# Fitting a helical minibinder to a bacterial regulator

Target sequence: MNAARKSTIAVVDDDVRVLESIEDLLESAGHSVRLFSSPQSLLERDVLRKIDCLIADIGMPVVDGFELRRRARNVRPDLPVIFITARHEAADQRRAAAESHHGFFRKPFDASALLAAVALAVLASSRGE

Starting binder sequence: MTEDQEMYMFNIEFMLNMVREYTSPEKAKKAQEKKDELMKKHGVPGAPQFQKEFLEFVLELLQ

The target was a regulator from Alphaproteobacteria, possibly a single domain of the full protein, and the binder was a 63-residue helical miniprotein. The site on the target ran from a helix carrying A90, Q93 and A97, through a loop and a short strand (F104, F105, R106), past D110 and along a helix rich in alanine and leucine, from S112 to R127.

All structures and binding effects here came from computational prediction, and none was measured in a laboratory. Each variant was compared with the parent sequence, meaning the best design up to that point.

## Binder helices 1 and 3

L62W, near the end of binder helix 3, was flagged as probably neutral for predicted affinity. The starting binder had no reliable placement on the target, and replacing leucine with a large aromatic side chain did not give it one.

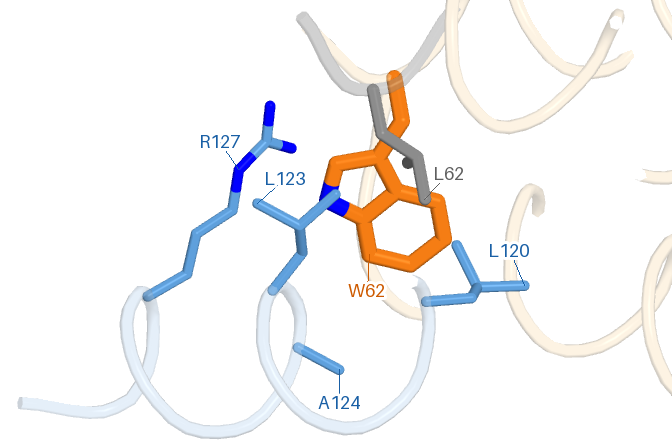
L62W near target L120, L123, A124 and R127, with the old binder overlaid on the new pose; close-ups show the old side chain in gray, the new in orange and target residues in blue. Dashes in these pictures mark polar contacts in a single prediction; only those that persist from model to model count as bonds in the text.

For L62H, the affinity prediction also came back flat. With a smaller, more polar ring at the same position, the binder's placement remained uncertain.

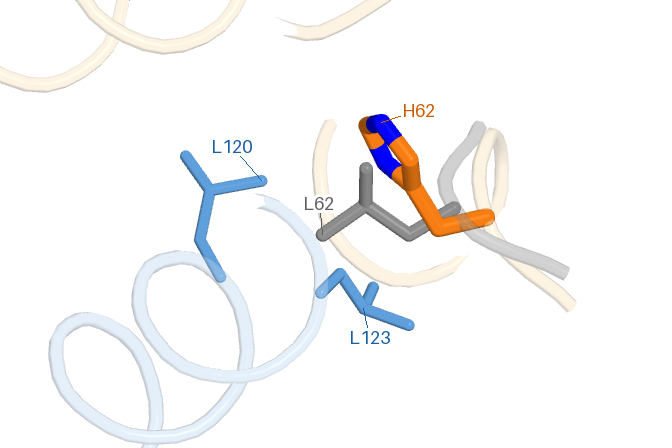
L62H beside target L120 and L123, with the old binder overlaid on the new pose.

Next came F10E, in binder helix 1, which tended to leave predicted binding alone. It exchanged a hydrophobic ring for a negative charge, but neither version docked convincingly enough to assign contacts.

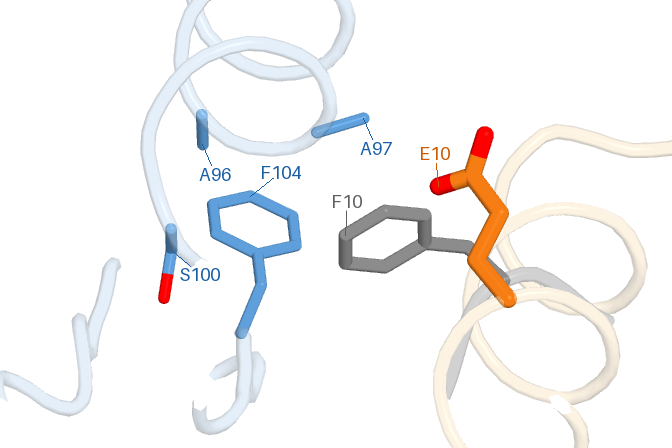
F10E with target A96, A97, S100 and F104.

F10W with Y22M made the modelled binder neither tighter nor looser than the parent sequence. Enlarging one aromatic side chain on helix 1 and trading another for flexible methionine left the docking unresolved.

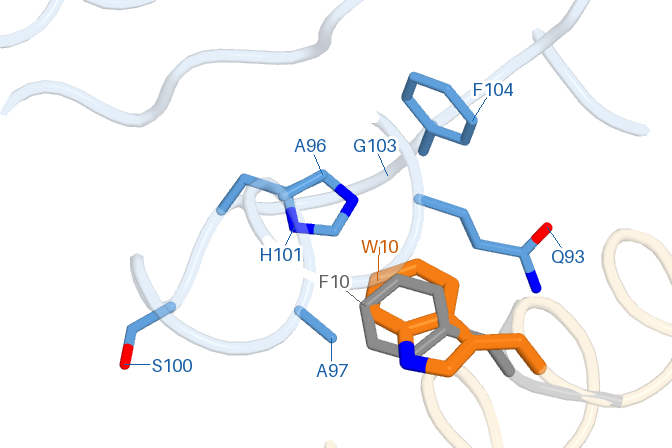
F10W among target Q93, A97, H101 and F104.

The variant combining E3R and D4K was predicted to be affinity-lowering. Both substitutions turned negative charges positive at the start of binder helix 1. With no trustworthy pose before or after, contacts could not explain the loss, and the starting design remained the parent sequence.

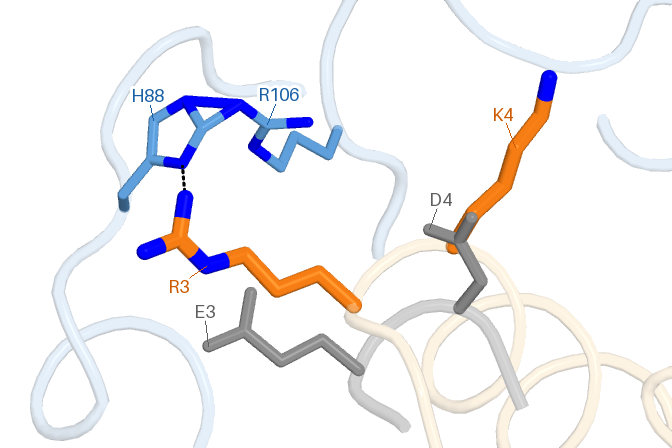
E3R and D4K near target H88 and R106, with the old binder overlaid on the new pose.

## The middle of binder helix 3

With L55A, the binder's predicted grip on the target tightened greatly. The complex now had a well-defined arrangement, in which binder A55 sat against target S112 and A113. Small side chains let helices approach closely, so the longer leucine may have been holding the surfaces apart. L55A entered the parent sequence.

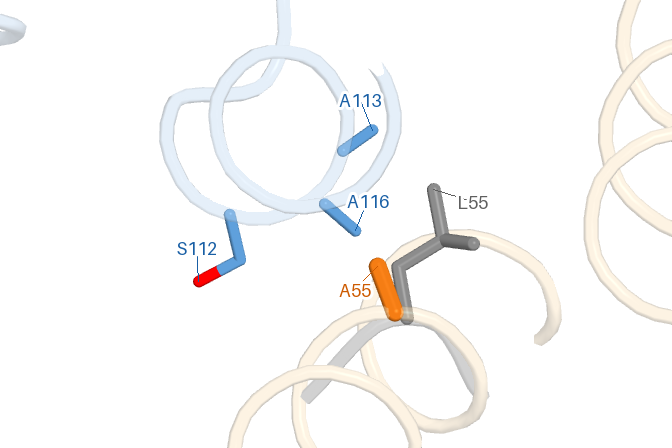
L55A facing target S112, A113 and A116.

## Along the target strand and its neighbours

E3D with D4E registered as a probable draw in predicted affinity. Binder E3 had touched target A90 and hydrogen-bonded to its backbone; D3 still touched A90 and made a backbone hydrogen bond to target Q93 instead. Binder D4 had formed a salt bridge with target R106, which E4 only grazed. Both charges were conserved, perhaps explaining the tolerance, and neither substitution was kept.

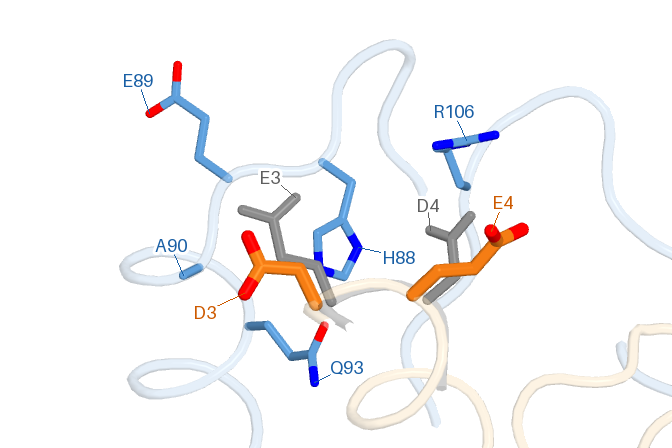
E3D and D4E with target H88, E89, A90, Q93 and R106.

For N11F, the affinity prediction pointed down. Binder N11 had hydrogen-bonded to the backbone of target F104 while resting against F105. Phenylalanine reached target F105 and A113, but its ring could not make that bond. Elsewhere, binder Y22 gained contact with target R127, while binder F10, M15 and V58 lost contacts. Satisfying the strand's backbone probably mattered more than adding hydrophobic surface, and N11 stayed.

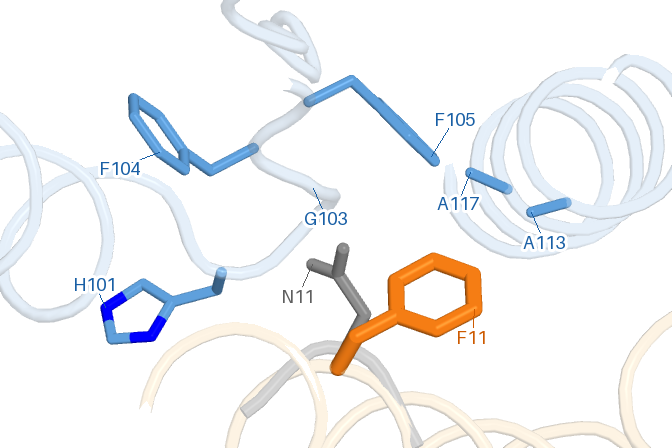
N11F beside target G103, F104, F105 and A113.

Next came F10V with M18G, which together improved predicted binding. Binder F10 had lain against target A97 and H101, and binder M18 against target H102 and L120; their smaller replacements only brushed A97 and L120, respectively. Meanwhile, binder F14 settled onto target A97 and G103, binder E6 gained a hydrogen bond to target Q93, and binder M15 left target A113 and A116.

Removing bulk may have let helix 1 seat differently, although neither substitution could be credited alone. Both were carried forward.

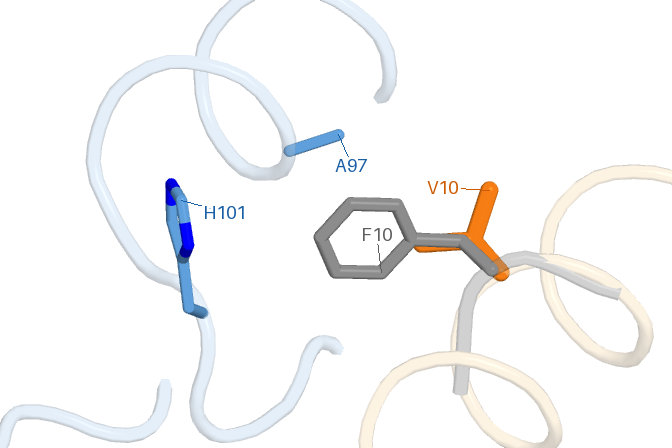
F10V with target A97 and H101.

## Binder helix 3 and the target's nonpolar face

P48E made the modelled binder tighter than the parent sequence, and it was retained. Neither residue made lasting contact with the target, and the hydrogen bonds from binder E3 to target A90 and from binder E6 to target Q93 disappeared. The contacts therefore did not explain the gain. An effect on the shape of helix 3 or on overall charge was possible.

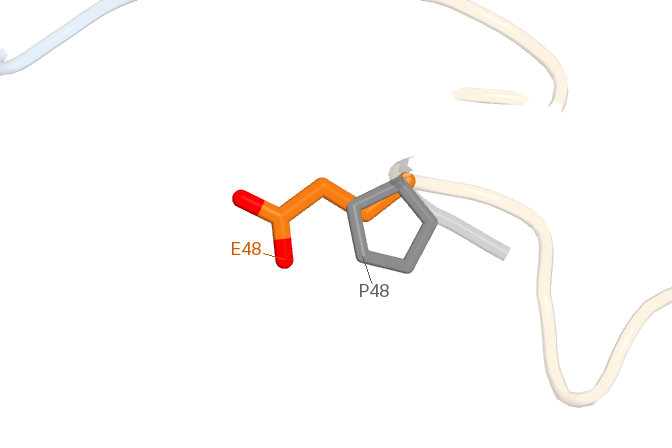
P48E on the binder, with no target residue near enough to draw.

Variant V58K was predicted to be strongly affinity-lowering. Binder V58 had nestled against target A116 and L120, and with lysine there the binder no longer had a reliable placement. The likely cause was the cost of putting a long, charged side chain into a close nonpolar contact. V58 stayed.

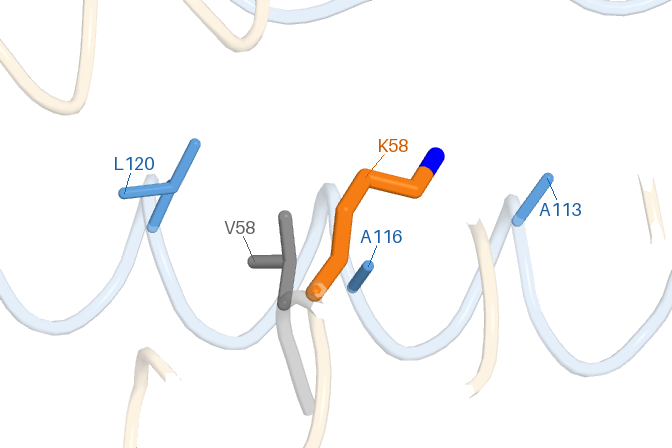
V58K with target A113, A116 and L120.

## Around the rim of the site

With E3D and V10Q, the predicted grip neither tightened nor loosened. In the parent sequence, binder E3 touched target A90 and made a backbone hydrogen bond to Q93, while binder V10 now leaned on target F104. D3 only skimmed target H88, A90 and Q93, and Q10 only skimmed Q93 and A97. A new contact between binder E6 and target Q93 may have compensated. The pair was not adopted.

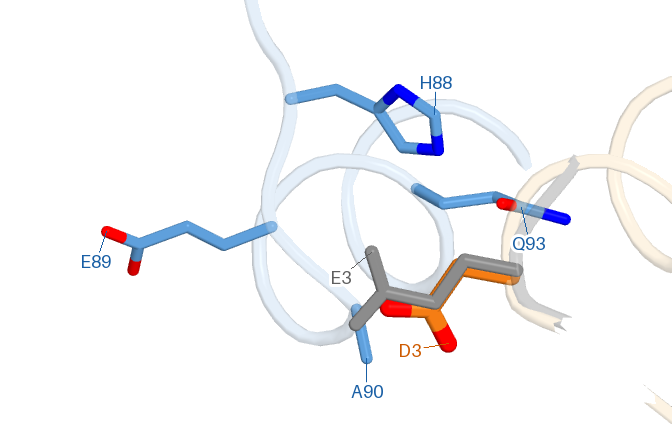
E3D near target H88, E89, A90 and Q93.

K52R, on binder helix 3, was flagged as making little difference to computed affinity. Arginine preserved both the packing and the salt bridge that lysine had made with target D110, suggesting that either positive side chain could serve. Binder Y22 lost its contact with target R127, and the parent sequence kept K52.

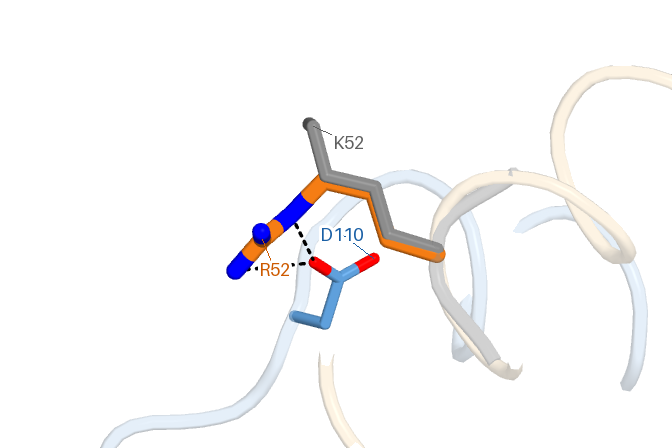
K52R opposite target D110.

For Y22K, the affinity prediction stayed level. Binder Y22 had covered target L123, A124 and R127. Lysine retained the L123 contact and hydrogen-bonded to the backbone of target L120, A121 and L123. An amino group suits the exposed carbonyls near a helix end, so polar bonds may have offset the lost aromatic packing. Y22 remained.

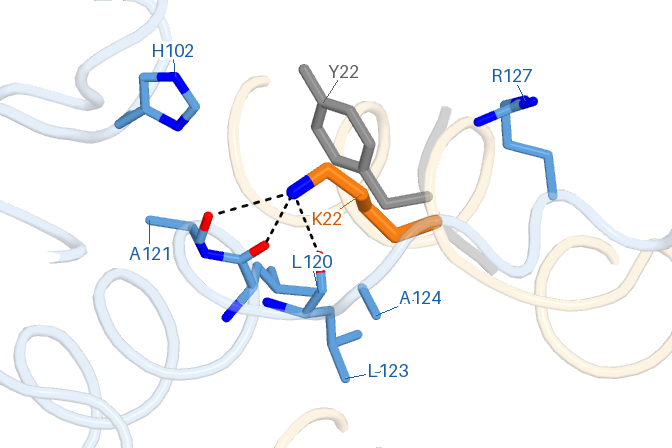
Y22K with target L120, A121, L123, A124 and R127.

Then came L62V, which left predicted binding about where it was. Binder L62 had rested on target L120 and L123, whereas the shorter valine scarcely reached them or A119. Binder V58 also lost contact with target A116. Packing at this end of the binder seemed forgiving, and the substitution was set aside.

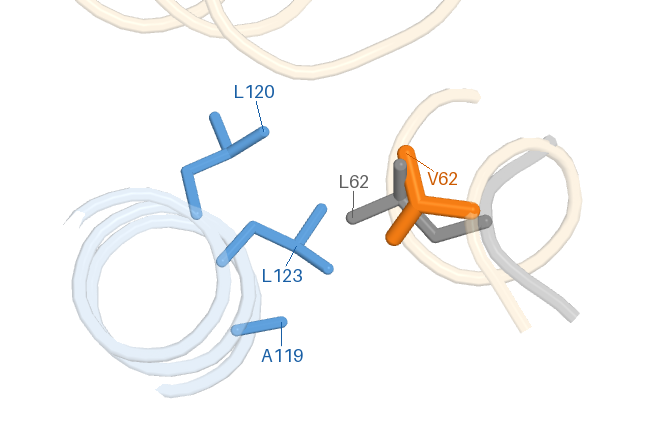
L62V beside target A119, L120 and L123.

## Across the target strand and helix

D4W with A55M made the modelled binder far looser than the parent sequence. Binder W4 lay against target R106 but could not replace aspartate's salt bridge. Binder M55 met target A113 and A116, where alanine had met S112 and A113. The whole binder shifted: its E3 lost the backbone hydrogen bond to target Q93, and its M7 and N11 came away from target F105.

Crowding at position 55 would fit the earlier result with leucine, but the lost charge at position 4 could also have contributed. Neither substitution was kept.

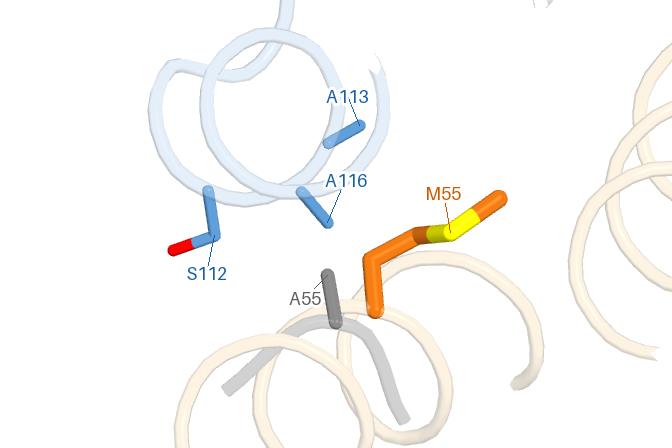
A55M facing target S112, A113 and A116.

## What this target wants from a binder

The best design carried F10V, M18G, P48E and L55A. It had a confidently modelled interface and was predicted to bind far better than the start.

Final binder sequence: MTEDQEMYMVNIEFMLNGVREYTSPEKAKKAQEKKDELMKKHGVPGAEQFQKEFAEFVLELLQ

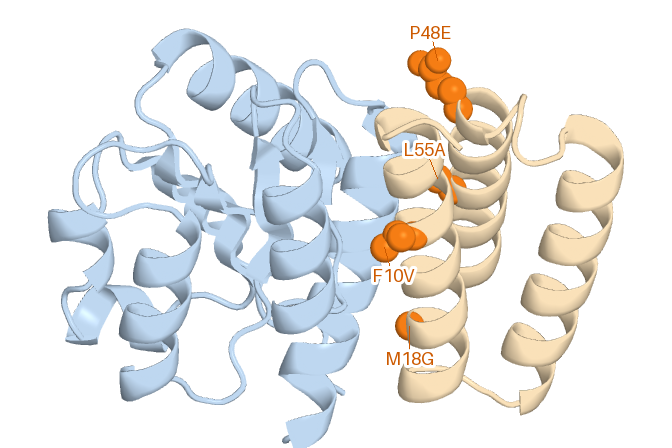
The final complex, with the target in pale blue, the binder in pale orange and side chains that differ from the start as orange spheres.

The predictions favored a close, largely nonpolar fit between binder helix 3 and the target helix beginning at S112. The clearest preferences were for a small alanine at binder position 55 and a compact hydrophobic residue at 58. Binder L59 and L62 extended that surface, and a positive side chain at 52 paired with target D110. Glutamate was preferred to proline at binder position 48, for reasons the contacts left open.

On helix 1, the favored design used N11 to hydrogen-bond to the target strand, hydrophobic M7 and F14 to cover the strand and its surroundings, and acidic D4 to meet target R106. Smaller residues at binder positions 10 and 18 were favored as a pair, while positions 22 and 62 tolerated the alternatives tried.

The predictions argued against bulk at binder position 55, lysine at 58 and an aromatic ring at 11. Less directly, since those substitutions came in pairs, they also discouraged giving up the negative charges at the start of helix 1.